# Mutating a minibinder against a Leptospira STAS domain

A phenylalanine flanked by lysines marks a largely helical site on the target, a STAS domain-containing protein from Leptospira. An 86-residue minibinder faces this site with its first and fourth helices. All structures and binding outcomes here are computed, with no measured affinities behind them.

Target sequence: MSKFKIDGKSAKVTIDTVVIDGYDKIFDEVTQSASKGTVLDVEFLLEEVKKITSSGIAKLLTVKNRMDHYGVKMKIKNLSPDLLEVLKKFKVDDKLGL

Starting binder: MSKRERFEELAIELVKGLMKRQSKFLEGEEGSEEEFKNFLRNAASRLKKYASDEEYESFLEKIERAEPEDEAKLFIDFLWKALQRQ

Here is the predicted structure of the unmutated complex.
Amino acid sequence: MSKFKIDGKSAKVTIDTVVIDGYDKIFDEVTQSASKGTVLDVEFLLEEVKKITSSGIAKLLTVKNRMDHYGVKMKIKNLSPDLLEVLKKFKVDDKLGL
Amino acid sequence: MSKRERFEELAIELVKGLMKRQSKFLEGEEGSEEEFKNFLRNAASRLKKYASDEEYESFLEKIERAEPEDEAKLFIDFLWKALQRQ
């Protein structure tokens, strides 16, 4: 189960699934926290993730857009080289700050 | 469902379609270049009401001139601009 930990106004979100799809509730939880001003920056930690579906890619884009709207800095950390290559292949890396 | 939520669902659908068609093109499937361009024209039409007229027309001009390997980036840029307007 993905974990959402807040320290002050900074959040770390550990994605503990092997495959990211667009339906993980953690994305809604993070977005809600950002909308309430609970967090000012968020790090998504992806060291356990091996694949991302098209729905997952689209969700990451919408989450990034929401964070931008709320003024929350969003970072993606511990991304495998293989997964980074997928994101670059579909041209979403620069939108996600990679 | 809000307008933003409807747009986000559309964005998910369109990214899925983009990835499918780009994969066909990269695999060298016959007819995939024209299928990809047709997909992009239809996707642009569906996104028109979420973008400015200038963004829409600029996108159409760009994809008609682009090499197939550049089309995915052009579409993602267009989609991103539409997302940011919501």

Each candidate is made from, and compared with, the running best, initially the starting binder. Residues belong to the binder unless identified as the target's.

1. Should Glu8Gln/Asp77Ile be considered a gain-of-binding variant? No, it is predicted to lose a great deal of binding. Glu8 on helix 1 forms a salt bridge with target Arg66, and Asp77 on helix 4 forms another with target Lys95. Removing both negative charges plausibly unseats the binder, but the variant cannot be placed reliably, and neither mutation can be singled out.

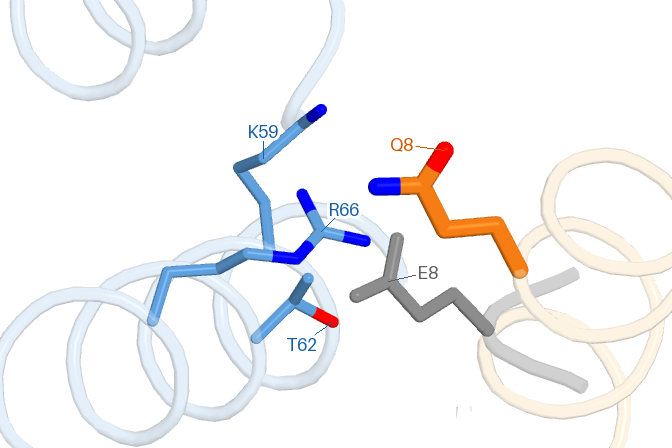
Glu8Gln, with the old side chain gray, the new one orange, and target Lys59, Thr62 and Arg66 blue. These views use one predicted model apiece and draw its polar contacts as dashes; some don't hold up in repeat predictions, and the text doesn't count them.

2. Is the interaction likely to be reinforced by Lys16Asp/Gln84Lys? Yes, reinforcement is predicted. On helix 1, Asp16 rests against target Ser54 as lysine did. On helix 4, Gln84 only grazes target Asn65 and Asp68, whereas the positive Lys84 forms a salt bridge with that aspartate. Among other gains, Ser23 hydrogen-bonds to target Lys89. The new charge pair may help, though the mutations' effects cannot be separated. Both carry forward.

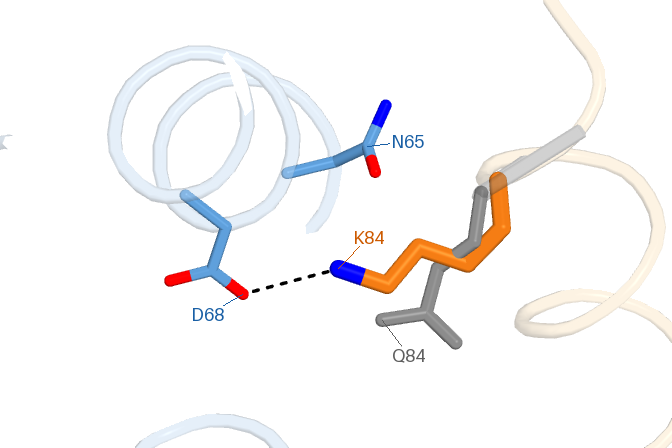
Gln84Lys beside target Asn65 and Asp68.

3. What does Ala72Glu/Lys84Trp do to binding? It greatly weakens predicted binding. Glu72 on helix 4 turns a marginal contact with target Lys91 into a salt bridge, while Trp84 trades the bridge to target Asp68 for packing against target Asp68 and His69. A bulky aromatic may suit that acidic spot poorly, although either mutation could be responsible.

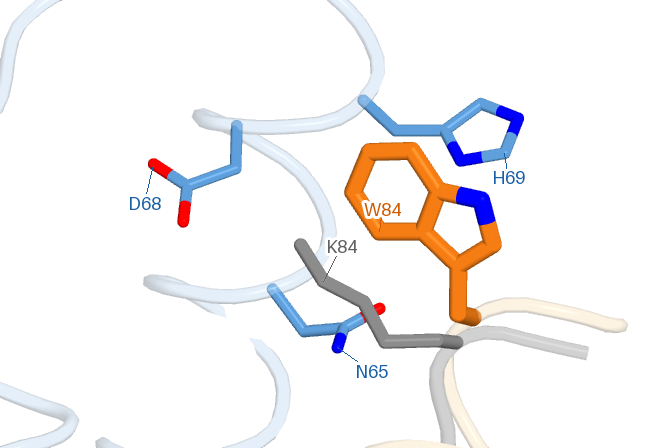
Lys84Trp with target Asn65, Asp68 and His69.

4. Relative to the running best, is Lys73Arg a tighter or a looser binder? Much looser, by prediction. Lys73 on helix 4 lies against target Lys91 and pairs with target Asp94, close to the positive target Lys95. Arginine keeps the packing but loses the salt bridge, suggesting that its broader charged tip fits here less well.

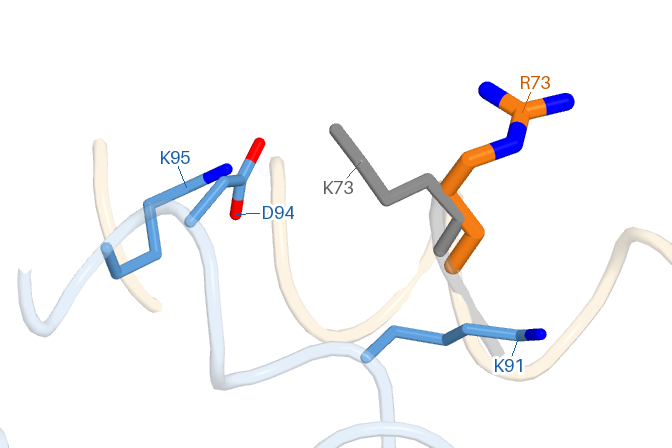
Lys73Arg near target Lys91, Asp94 and Lys95.

5. Does Leu26His count as a gain-of-binding variant? No, it is expected to lose binding. Leu26 on helix 1 leans on target Lys89. Histidine keeps that contact and adds a hydrogen bond, but Gln22 and Ser23 lose their own hydrogen bonds to the same lysine. The new polar contact may cost more than it supplies.

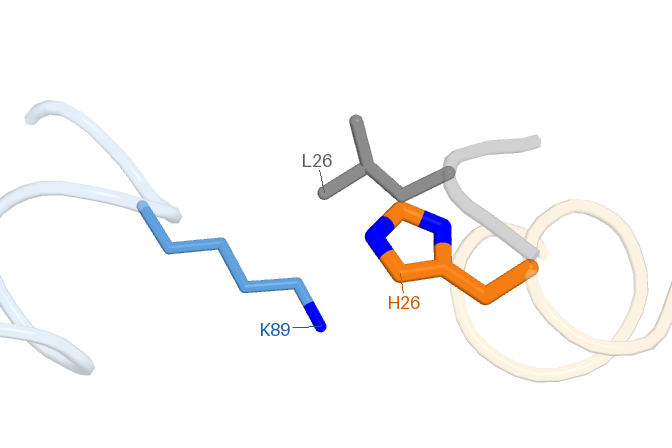
Leu26His beside target Lys89.

6. Is Glu9Asn/Trp80Tyr likely to reinforce the interaction? No, the modelled interaction is severely undermined. Position 9 on helix 1 makes no lasting target contact either way. Trp80 on helix 4 spans target Leu61, Lys64, Asn65 and Lys95, and the smaller tyrosine gives up the first two. It hydrogen-bonds to target Asp68, which loses its bridge to Lys84. Reduced nonpolar coverage is a plausible cause, though Trp80Tyr is not tested alone.

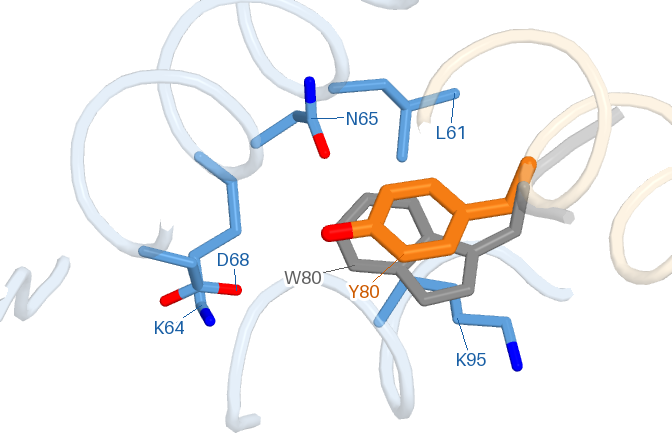
Trp80Tyr among target Leu61, Lys64, Asn65, Asp68 and Lys95.

7. How does Ser23Ala/Lys84Arg affect binding? It sharply weakens computed binding. Alanine removes the helix 1 hydroxyl that bonds to target Lys89. Arg84 retains the salt bridge with target Asp68 and adds a hydrogen bond to target Asn65, while Ile76 slips off target Lys95. These mixed changes do not readily explain so large a loss.

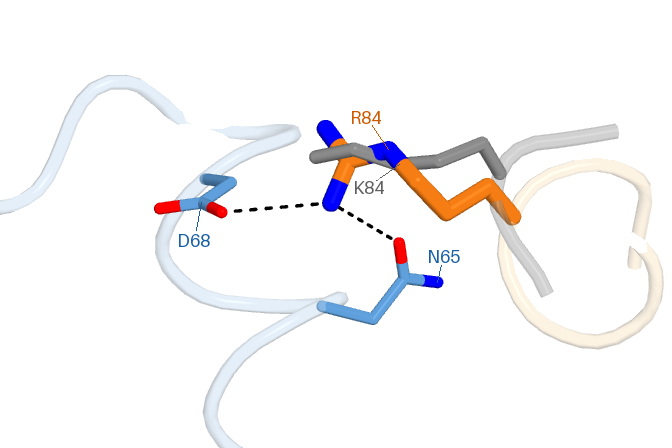
Lys84Arg with target Asn65 and Asp68.

8. Is Val15Ala/Asp77Gln tighter or looser than the running best? It is predicted to be far looser. Val15 on helix 1 nestles against target Ser54 and Ile57, whereas alanine meets target Ser55 instead. Gln77 touches target Lys91 in place of the salt bridge to target Lys95, and the whole binder shifts. Lost hydrophobic bulk, lost charge or both may let it slide.

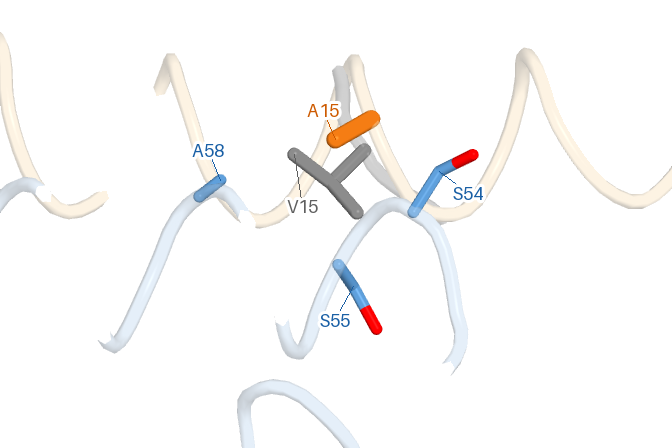
Val15Ala near target Ser54, Ser55 and Ala58, with the old binder laid onto the new pose.

9. Should Lys73Trp be considered a gain-of-binding variant? No, a large loss is predicted. Tryptophan cannot reproduce lysine's salt bridge with target Asp94, and its rigid ring may be hard to accommodate beside target Lys91. No dependable bound arrangement emerges, so its new contacts are unknown.

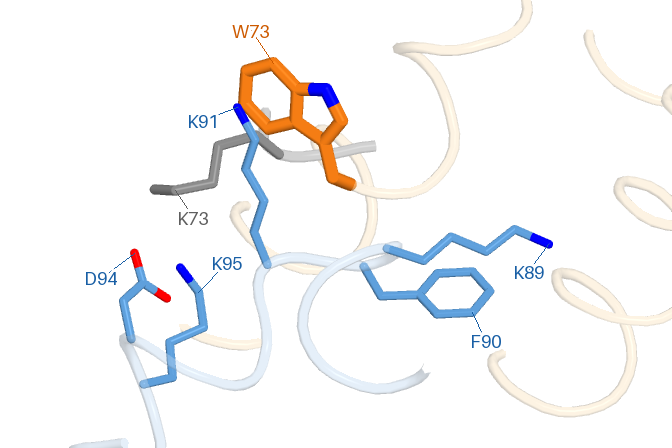
Lys73Trp with target Lys89, Phe90, Lys91, Asp94 and Lys95.

10. Is the interaction likely to be reinforced by Leu18Ile? No, it is expected to be badly undermined. Leu18 on helix 1 only brushes target Phe90, while isoleucine sits against the ring. However, contacts from Ser23 to target Lys89 and from Ile76 to target Lys95 disappear, and Asp77 nears the similarly negative target Asp94. Branching closer to the backbone may disturb the wider fit.

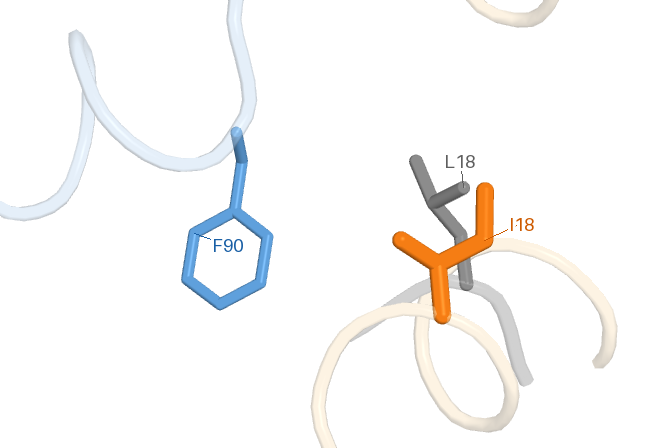
Leu18Ile beside target Phe90.

11. What does Glu9Tyr do to binding? Nothing notable; predicted binding holds steady. Neither side chain engages the target consistently, which probably explains the tolerance. Ile76 loses its contact with target Lys95 here too, so that change alone seems insufficient to explain a large decline. The running best keeps Glu9.

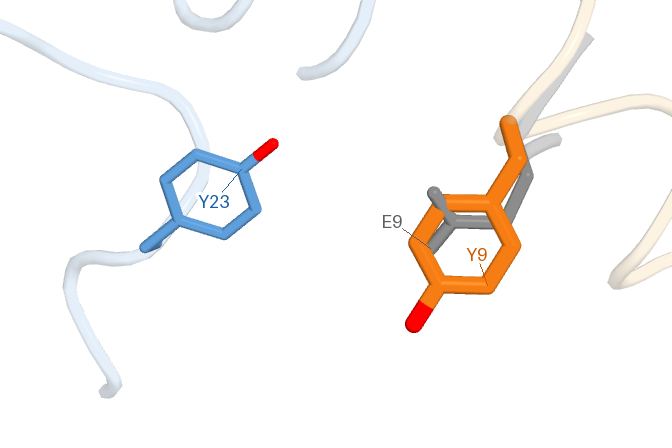
Glu9Tyr shown with target Tyr23.

12. Relative to the running best, is Glu9Lys/Ala72Pro tighter or looser? Far looser, as modelled. Position 9 still lacks a stable contact, and proline skims target Lys91 just as alanine does. Ser23 and Ile76 release target Lys89 and Lys95, respectively. The contacts explain little, but proline lacks a backbone hydrogen-bond donor and could distort helix 4; a contribution from Lys9 remains possible.

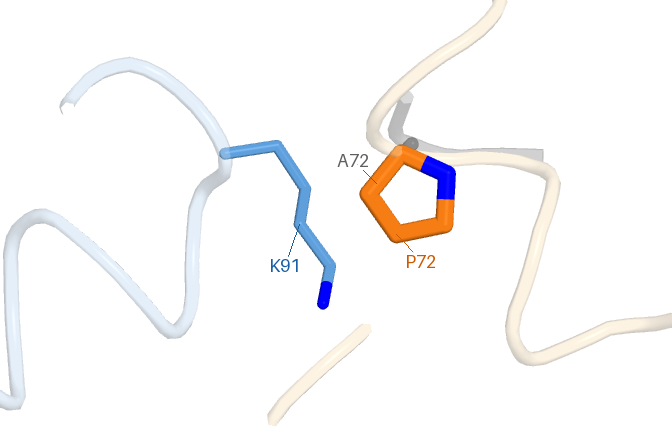
Ala72Pro near target Lys91.

13. Is Leu26Ile a gain-of-binding variant? No, computed binding falls steeply. Both isomers touch target Lys89, but Ser23 loses its bond to that lysine and Ile76 parts from target Lys95. Together with the histidine result, this suggests that leucine's shape matters, although the contacts leave the size of the loss unexplained.

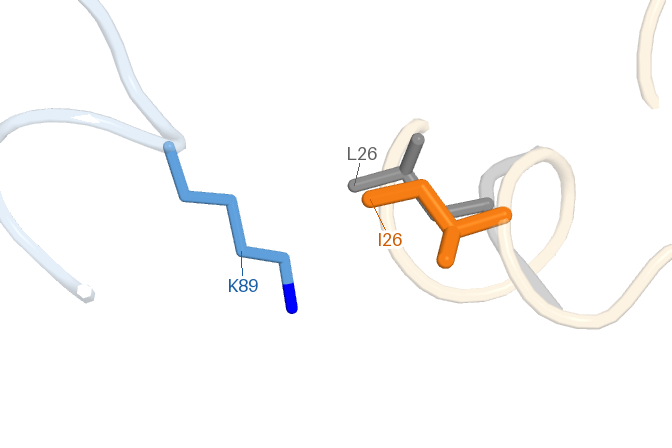
Leu26Ile beside target Lys89.

14. Is Leu83Ala likely to reinforce the interaction? No, it is predicted to undermine it substantially. Leu83 on helix 4 lies across target Leu61, Thr62 and Asn65. Alanine preserves the backbone hydrogen bond to that asparagine but loses the side-chain packing, and Ile76 leaves target Lys91. A methyl group is probably too small to fill this space.

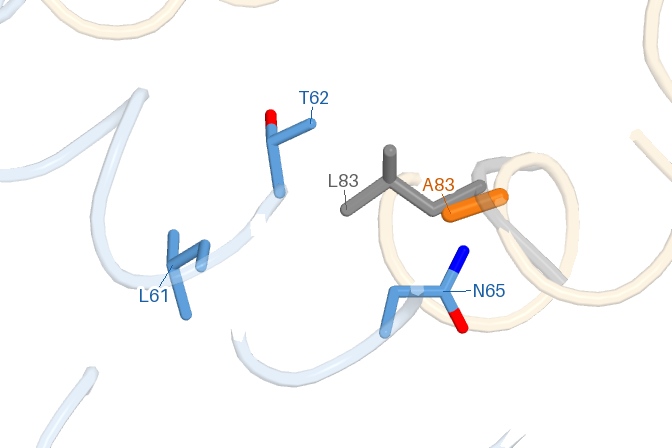
Leu83Ala with target Leu61, Thr62 and Asn65.

15. What does Leu26Phe/Lys84Glu do to binding? It greatly weakens modelled binding. Phe26 maintains leucine's contact with target Lys89, but Glu84 loses the bridge to target Asp68 and scarcely reaches target Asn65. The binder also shifts position. Repulsion between the two acids is a reasonable explanation, though the larger ring at position 26 may contribute.

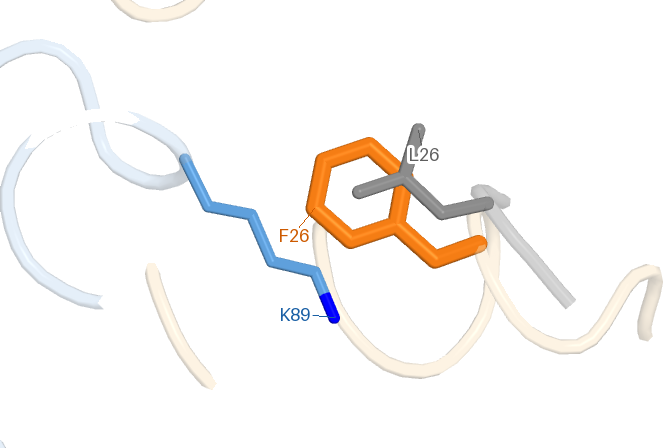
Leu26Phe beside target Lys89.

16. Is Ala11Val a tighter or a looser binder than the running best? Tighter, by prediction. Ala11 on helix 1 hardly reaches target Ala58, whereas valine settles against it, probably filling a small hydrophobic gap. The bond from Ser23 to target Lys89 disappears despite the improvement, so it appears dispensable. Val11 carries forward.

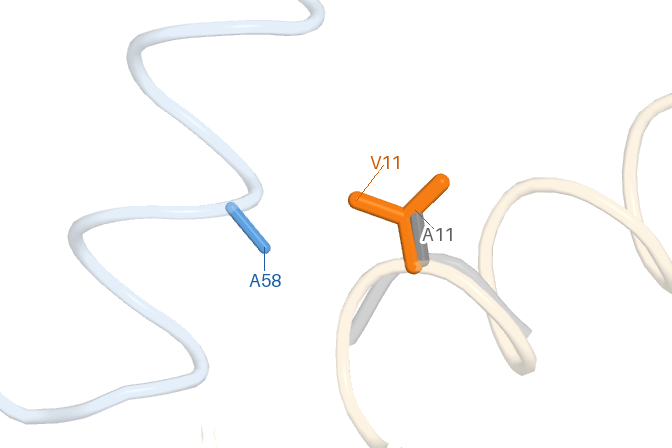
Ala11Val beside target Ala58.

17. Should Met19Tyr/Leu83Tyr be considered a gain-of-binding variant? No, it is expected to lose binding heavily. Met19 on helix 1 contacts target Ser54, Ile57 and Phe90; tyrosine misses the isoleucine, and Gln22 comes away from the phenylalanine. Tyr83 gains packing against target Leu61, Thr62 and Asn65 and bonds to the threonine, but loses the backbone bond to the asparagine. Either rigid ring may fit less well than the side chain it replaces.

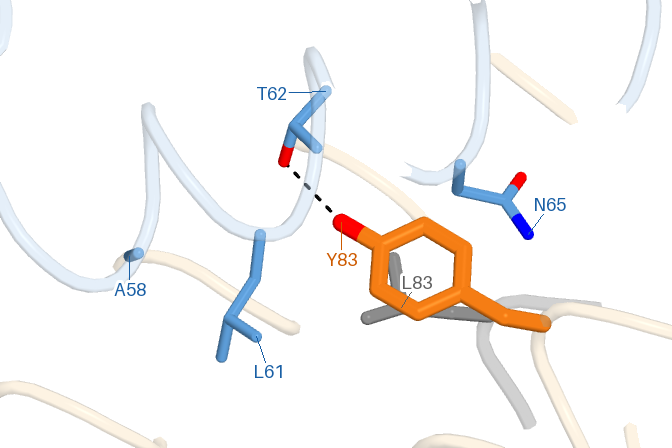
Leu83Tyr among target Ala58, Leu61, Thr62 and Asn65.

The best design overall carries Ala11Val/Lys16Asp/Gln84Lys. It is predicted to bind far better than the starting binder, with a confidently modelled interface.

Final binder: MSKRERFEELVIELVDGLMKRQSKFLEGEEGSEEEFKNFLRNAASRLKKYASDEEYESFLEKIERAEPEDEAKLFIDFLWKALKRQ

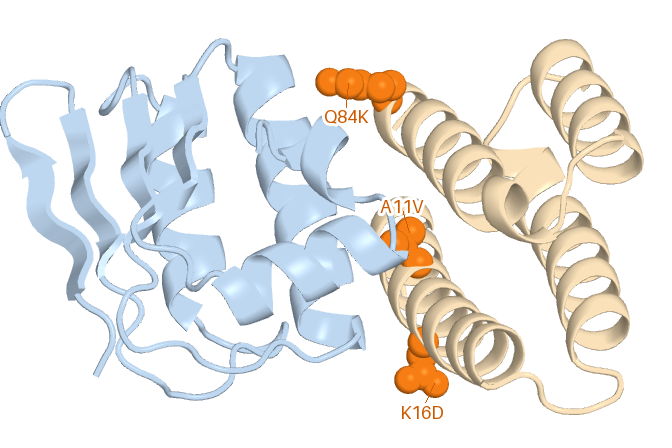
The final complex, with the target pale blue, the binder pale orange and the side chains that differ from the start as orange spheres.

On helix 1, the predictions favor aliphatic side chains: Val11, Ile12 and Val15 around target Ala58, flexible Met19 against target Ile57 and Phe90, and Leu26 on target Lys89. On helix 4, they favor Ile76 against target Val92, a broad Trp80 over target Leu61 and Lys64, and Leu83 beside target Asn65.

Around this packing, the favored design pairs Glu8 with target Arg66, Asp77 with target Lys95, and Lys84 with target Asp68, although these positions are only ever mutated alongside others. Asp16 hydrogen-bonds to target Ser54, and Gln22 to the backbone of target Lys89. Lysine is preferred at position 73, even though its bridge to target Asp94 is absent from the final model.

The predictions argue against removing paired charges, shrinking packed side chains, or adding rings at positions that already fit. They also discourage treating similar residues as interchangeable, since Lys73Arg, Leu18Ile and Leu26Ile each carry a large computed cost.